# Exploring a minibinder against a Coemansia UBC core domain

The target is a UBC core domain-containing protein from Coemansia.

Target sequence: MAAALRTKRLLRELRQLKKTPSAHIALDATDSIDRWTVRLRGVKGTLYADEEFTLAFDFPATYPHEAPTVVFVGAVPVHPHIYSNGHICLSILYKYWCPVLTVDAICQSVLSMLSSCEKKSEPHH

Starting minibinder: LKHFLIKHGNILRIVLQFIYEIYADGSDAGNPEFQKLYGPEIIKENLKKILEYMIDEFKELINQ

Predicted complex (target, then binder):
């Protein structure tokens, strides 16, 4: 029953991403139900305007009790909270994760993190 | 301030819409595993956690 609810949750989220396309967040591929890629496009007027990035989501067997693994693949934005290997320092993926947070919410948070950047720099430590 | 409001407004809107949709669907309400994820008390805890997140970020903003 838990695996069926996970699948139902992921299909609901997938359906919602396809239904509401945006210029800045779009589903790219579903390699499987357990692994998605999402395309992000930087917002006009920000340091990342018209830049495109790809996020890879890997959903654990315990999703949504546990957060997905979310990393940039391919081109990685230079940002104080994004490591060069694509890992993202974003507290809703760790300390503040809760099951009602969706892929869409995560993508909005990542997009907002990019949009609020005042200087492109590598993370410290 | 503008980015803070847009970010948290979007997150809250998305979360509330999701909660509405799973409750409007109703097909899993009798499932004990659904109640472990989305029961009324669990939803209250999740919303509290999101509010704590937003409060922590707001505190950082006003301390700049």
């Amino acid at each position: 029953m838990a695996a069926a609810l996970r699948t139902k949750r992921l299909l609901r989220e997938l359906r919602q991403l396809k239904k509401t396309p945006s210029a800045h967040i779009a589903l790219d591929a579903t390699d499987s139900i357990d692994r998605w890629t999402v395309r992000l496009r930087g917002v006009k007027g920000t340091l990342y305007a018209d830049e495109e990035f790809t996020l890879a989501f890997d959903f654990p067997a315990t999703y949504p009790h546990e957060a997905p693994t979310v990393v940039f693949v391919g081109a990685v934005p230079v940002h104080p909270h994004i490591y060069s290997n694509g890992h993202i320092c974003l507290s809703i993926l760790y300390k503040y994760w809760c099951p009602v947070l969706t892929v869409d919410a995560i993508c909005q948070s990542v997009l907002s993190m990019l949009s609020s950047c005042e200087k492109k720099s590598e993370p410290h430590h | 301030l503008k980015h803070f409001l847009i970010k948290h407004g979007n997150i809250l809107r998305i979360v509330l819409q999701f909660i509405y949709e799973i409750y409007a669907d109703g097909s899993d309400a009798g499932n004990p595993e659904f109640q472990k994820l989305y029961g009324p008390e669990i939803i209250k805890e999740n919303l509290k956690k999101i509010l704590e997140y937003m409060i922590d970020e707001f505190k950082e903003l006003i301390n700049q």

All structures and outcomes here are computed predictions, with no affinity measurements behind them.

## Round 1: I14G/D25Q

What happens when the binder's first helix takes I14G/D25Q? Computed binding goes down, so the starting sequence remains the working design.

Binder Ile14 rests against target Asp104, Ala105 and Gln108, and glycine has no side chain to fill that space. Binder Gln25 hydrogen-bonds to target Arg12 but lacks the charge for aspartate's salt bridge. Either loss could be responsible.

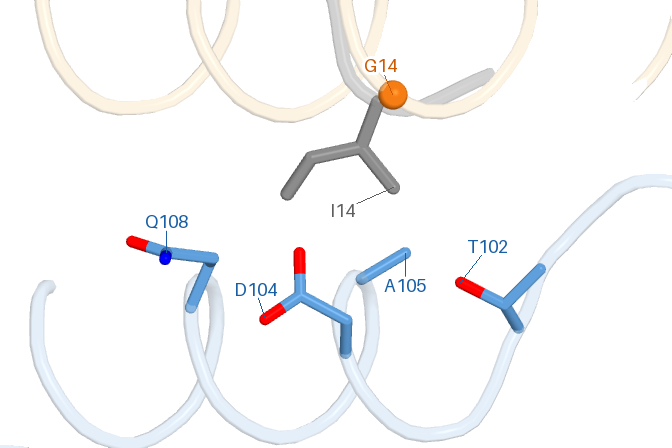
I14G beside target Thr102, Asp104, Ala105 and Gln108, with the old side chain gray, the new one orange and target residues blue. Each close-up shows one of several predicted models, with close polar atoms joined by dashes; the description keeps to bonds found in a majority of the models.

## Round 2: H8Q/N46Q

How does the binder fare with H8Q in its first helix and N46Q in its third? The calculation favors the pair, and both substitutions enter the working design.

Binder His8 has no lasting partner, whereas Gln8 hydrogen-bonds to target Ser112. Binder Gln46, one carbon longer than asparagine, keeps the packing on target Cys98 and Val100 and the hydrogen bond to Val100's backbone, while also reaching Pro99. Binder His3 shifts from target Ser115 and Ser116 to Val43, Lys44 and Thr46. Both flexible amides plausibly help, though neither is tested alone.

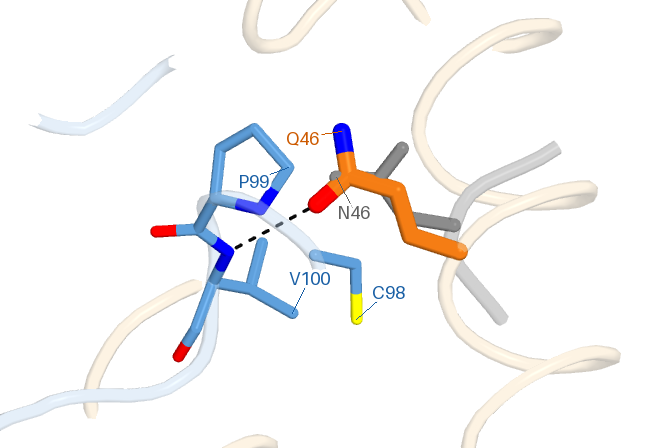
N46Q with target Cys98, Pro99 and Val100.

## Round 3: E21M/K49Q

What follows from E21M in the first helix and K49Q in the third? The variant ranks lower and is set aside.

Binder Met21 packs against target Arg12, which glutamate only grazes. Binder Gln49 preserves lysine's contacts with target Tyr96 and Trp97 and adds a hydrogen bond to Tyr96's backbone. Apart from binder Tyr38 leaving target Pro99, the contacts offer little explanation. Removing the two charges may matter.

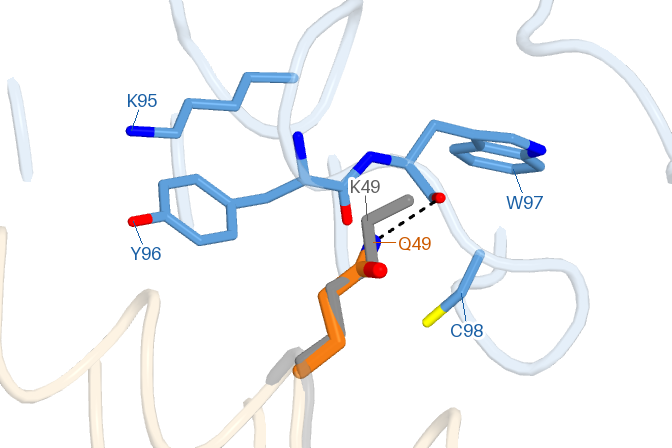
K49Q with target Lys95, Tyr96, Trp97 and Cys98.

## Round 4: Q46W/I50Y

What do the aromatic substitutions Q46W/I50Y do in the third helix? They are strongly disfavored by the calculation, and neither is kept.

Binder Trp46 still lies on target Pro99 and Val100, but gives up Cys98 and the hydrogen bond to Val100's backbone. Binder Tyr50 hardly meets target Cys98 and Leu101, where isoleucine sits snugly. Bulky, rigid rings seem a poor match for this target loop.

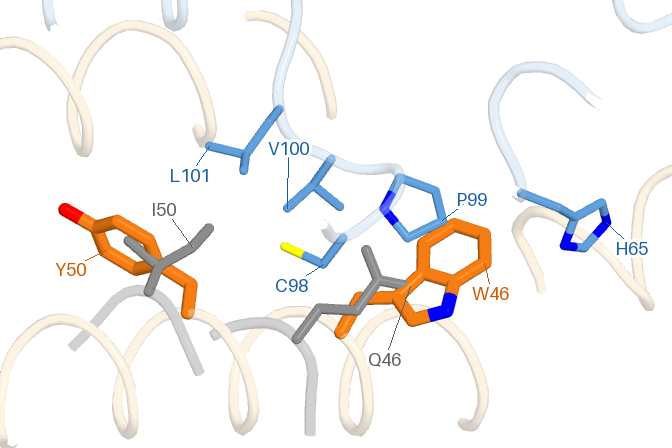
Q46W/I50Y with target His65, Cys98, Pro99, Val100 and Leu101.

## Round 5: N10K/I22L

Where does N10K/I22L, both in the first helix, leave the binder? It ranks below the working design, which stands.

Binder Lys10 stays against target Gln108 but loses asparagine's hydrogen bond to it. Binder Leu22 packs on target Arg12, as isoleucine does. Binder His3 also lets go of target Val43 and Lys44, and binder Lys7 of target Leu111. This pair alone cannot show which substitution is costly.

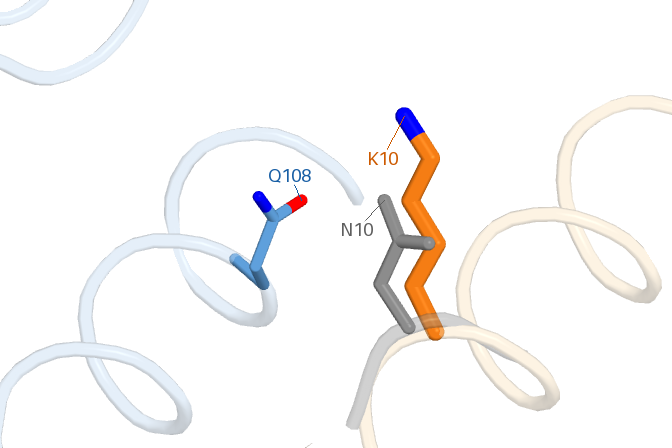
N10K with target Gln108.

## Round 6: E52P/E57K

How does the third helix respond to E52P/E57K? Predicted binding falls, and both substitutions are dropped.

Binder Glu52 leans on target Tyr96, which proline scarcely reaches. Binder Glu57 only brushes target Ser91, and lysine finds no stable partner. Proline cannot donate a backbone hydrogen bond and may distort the helix, which would fit binder Ile50 slipping off target Leu101.

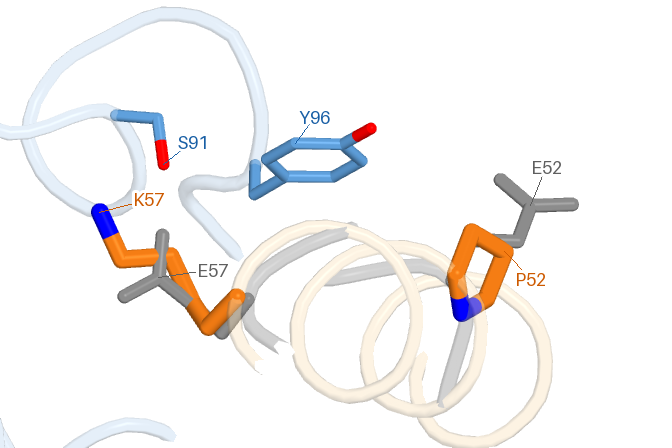
E52P/E57K with target Ser91 and Tyr96.

## Round 7: I11P/I19S

What is the effect of I11P/I19S in the first helix? Computed binding drops sharply, so both isoleucines stay.

Binder Ile11 packs against target Gln108 and Ser109, and binder Ile19 against target Val100. Their replacements make only glancing contact. Proline probably disturbs the helix, while small, polar serine is poorly suited to covering a valine.

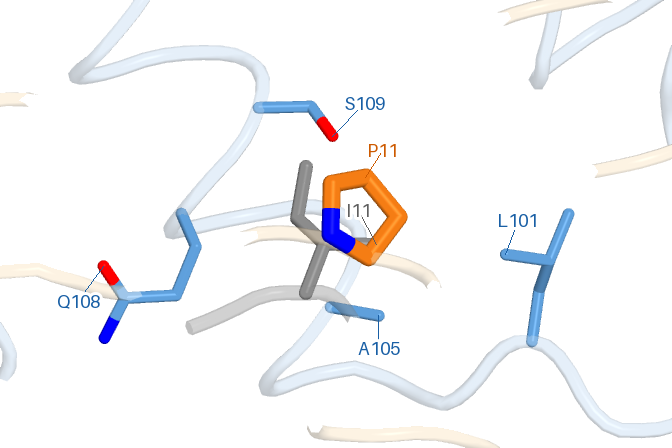
I11P with target Leu101, Ala105, Gln108 and Ser109.

## Round 8: I22G/E52R

What comes of pairing I22G in the first helix with E52R in the third? The result ranks far lower and is discarded.

Binder Arg52 retains glutamate's packing on target Tyr96, but binder Gly22 all but loses target Arg12. Nearby, binder Asp25 loses its salt bridges to target Lys8 and Arg12. Glycine may loosen the helix end that positions this charge, though the charge reversal at binder position 52 could also contribute.

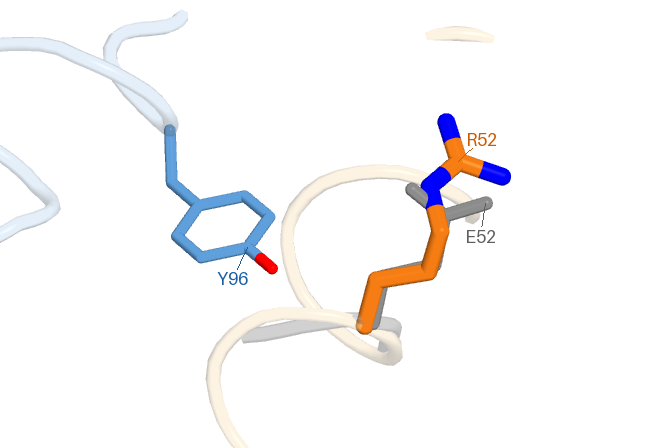
E52R with target Tyr96.

## Round 9: F4H/D56M

How do F4H in the first helix and D56M in the third compare with the working design? The ranking is essentially unchanged, and they are not adopted.

Binder Phe4 skims target Ser112 and Ser116, whereas histidine packs on both and hydrogen-bonds to Ser112's side chain and backbone. Binder Met56 stays on target Tyr96 but cannot make aspartate's hydrogen bond. The gain and loss may cancel, or both may matter little.

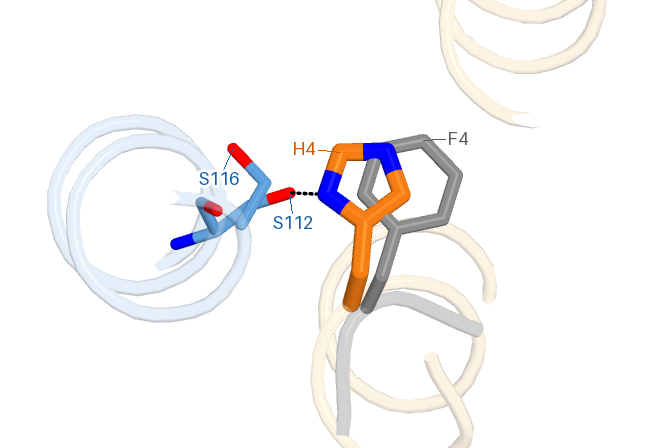
F4H with target Ser112 and Ser116.

## Round 10: F4I/I11E

What does the calculation make of F4I/I11E in the first helix? It disfavors them, leaving the working design as it is.

Binder Ile4 makes no lasting contact, though phenylalanine offers little to lose. Binder Glu11 trades packing on target Gln108 and Ser109 for a hydrogen bond to Ser109, which may not repay the cost of partly burying a charge. Together with round 7, this suggests that binder position 11 prefers an aliphatic side chain.

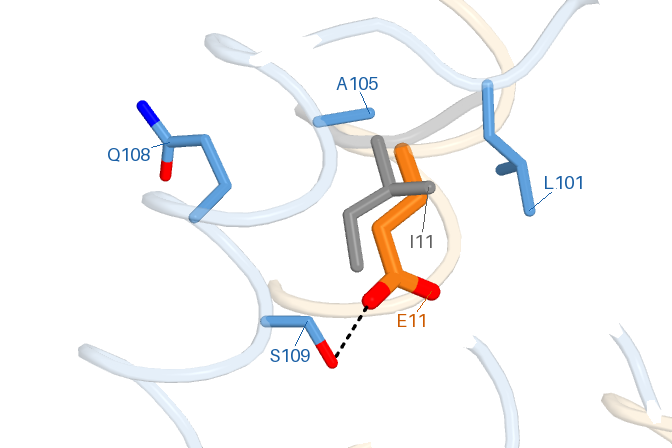
I11E with target Leu101, Ala105, Gln108 and Ser109.

## Round 11: D28L/L37F

What happens with D28L in the loop after the first helix and L37F in the second helix? Computed binding goes down steeply, and neither is carried forward.

Binder Leu28 loses aspartate's salt bridge to target Lys8 and its packing on Leu5. Binder Leu37 nestles against target Pro64, His65 and Pro99, while phenylalanine keeps His65 but exchanges the prolines for Leu5. Both the missing charge and the altered fit are plausible causes.

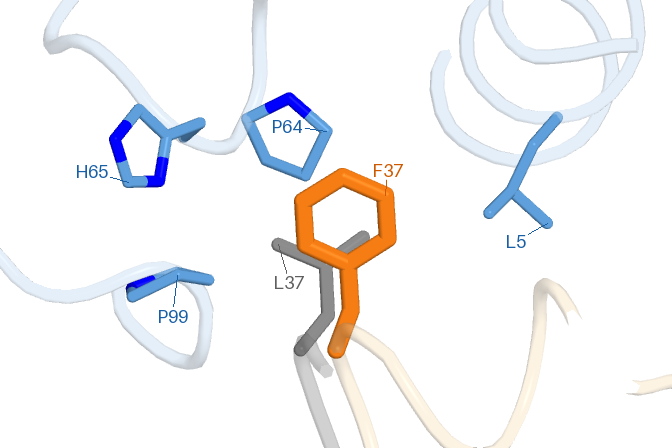
L37F with target Leu5, Pro64, His65 and Pro99.

## Round 12: I50A/Y53F

How does I50A/Y53F play out in the third helix? This variant falls well below the working design and is not kept.

Binder Ala50 is too short to reproduce isoleucine's packing on target Cys98 and Leu101. Binder Phe53 still covers target Ile92 and Tyr96, but lacks the hydroxyl for tyrosine's hydrogen bond to Ser109. Since Tyr50 also packs poorly, binder position 50 appears to suit a medium-sized hydrophobic residue.

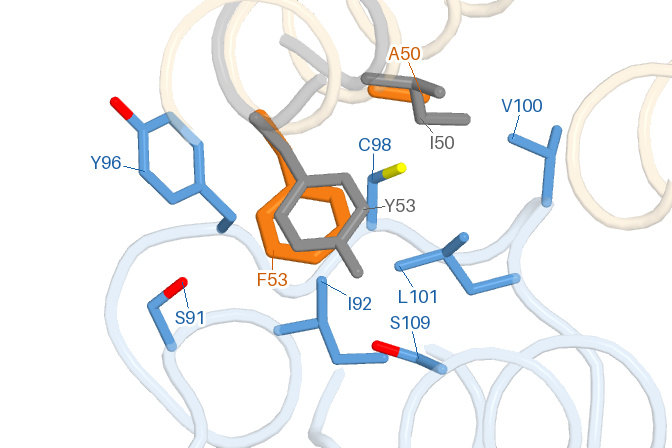
I50A/Y53F with target Ser91, Ile92, Tyr96, Cys98, Val100, Leu101 and Ser109.

## Round 13: D28E/Y38S

What results from D28E in the loop and Y38S in the second helix? The calculation heavily disfavors the combination, so both original residues remain.

Binder Glu28 preserves the salt bridge to target Lys8, though not the packing on Leu5. Binder Ser38 loses everything tyrosine provides: a hydrogen bond to target Arg9 and packing on Pro99 and Val100. That looks like the larger loss, although it is not tested separately.

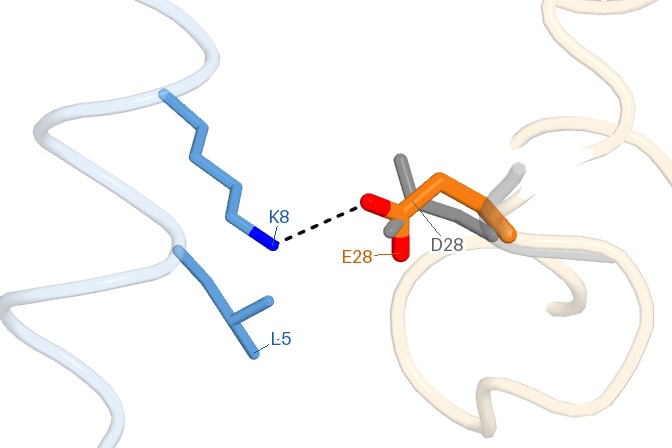
D28E with target Leu5 and Lys8.

## Round 14: L37V/Y53T

Where does the binder land with L37V in the second helix and Y53T in the third? It ranks much lower, and the working design holds.

Binder Val37 reaches target Pro99 but no longer Pro64 or His65. Binder Thr53 is left nearly out of contact with target Ile92 and Tyr96, and the hydrogen bond to Ser109 disappears. Binder Asp56 also loses its hydrogen bond to target Tyr96. Both replacements seem too short for these surfaces.

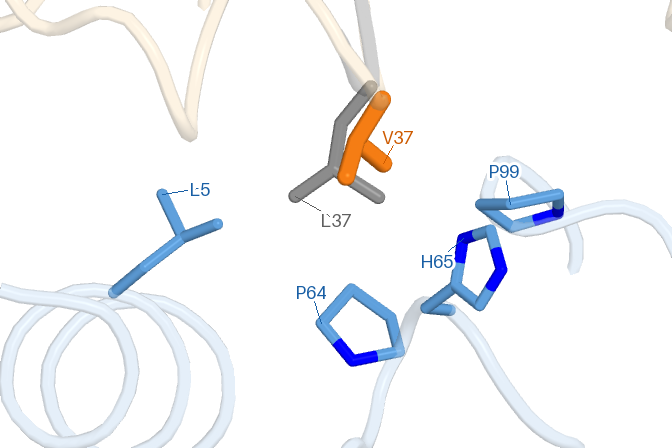
L37V with target Leu5, Pro64, His65 and Pro99.

## Round 15: N10K/E57K

What happens when N10K and E57K, each seen earlier, come together? Computed binding stays about level, and the pair is not taken up.

Binder Lys10 again loses the hydrogen bond to target Gln108, though binder Lys7 now supplies one. Binder Lys57 merely grazes target Leu90 and Ser91. This tolerance points toward I22L and E52P as the likelier causes of the declines in rounds 5 and 6, although the contacts do not explain why Leu22 would be worse.

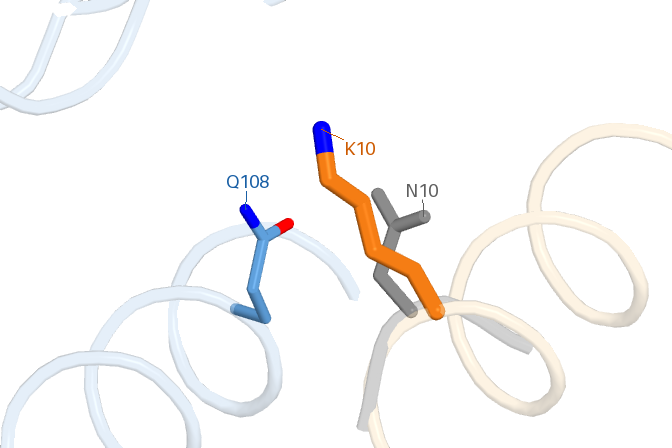
N10K with target Gln108.

## Round 16: K7F/A29L

What does the binder gain or lose from K7F in the first helix and A29L in the following loop? Computed binding goes up, and both join the working design.

Binder Phe7 keeps lysine's packing on target Leu111 and Ser112 and extends it to Val43 and Gln108. Binder His3 regains target Ser115 but loses its hydrogen bond to Lys44's backbone. Neither alanine nor leucine at binder position 29 makes steady contact. The ring's fit on a partly hydrophobic patch is the likelier explanation, though an indirect effect of Leu29 remains possible.

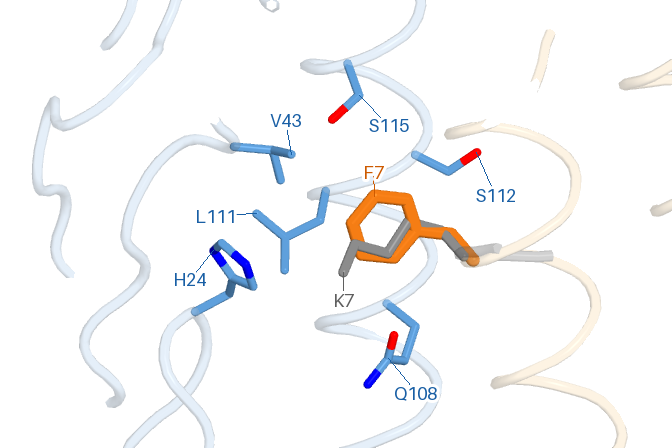
K7F with target His24, Val43, Gln108, Leu111, Ser112 and Ser115.

## What this target wants from a binder

The best design carries K7F/H8Q/A29L/N46Q. It ranks far above the start, and its interface is predicted with confidence.

Final sequence: LKHFLIFQGNILRIVLQFIYEIYADGSDLGNPEFQKLYGPEIIKEQLKKILEYMIDEFKELINQ

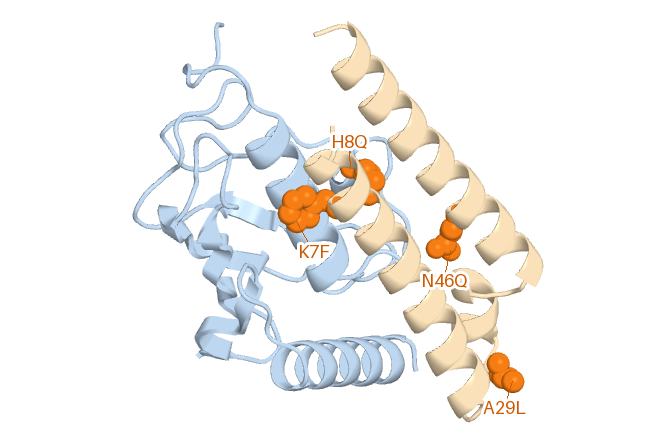
The final complex, with the target pale blue, the binder pale orange and side chains that differ from the start as orange spheres.

Because substitutions come in pairs, single-position preferences are inferences. Along the binder's first helix, the predictions favor an aromatic Phe7 against target Val43 and Leu111, Gln8 hydrogen-bonding to target Ser112, and isoleucines at 11, 14, 19 and 22. Binder Val15 and Phe18, never varied, also pack against target Val100. Acidic binder residues at 25 and 28 complement target Lys8 and Arg12.

Around the target loop from Tyr96 to Leu101, the predictions favor closely fitting binder side chains: leucine at 37, glutamine at 46 to bond with the target backbone, and isoleucine at 50. They also favor tyrosines at 38 and 53, which combine ring packing with hydrogen bonds to target Arg9 and Ser109, respectively.

The calculations argue against proline or glycine within the binder's helices, shrinking its packing residues, large rings at 37, 46 and 50, a charge at 11, and removing the acids at 25 and 28. An added hydrogen bond does not by itself guarantee better predicted binding.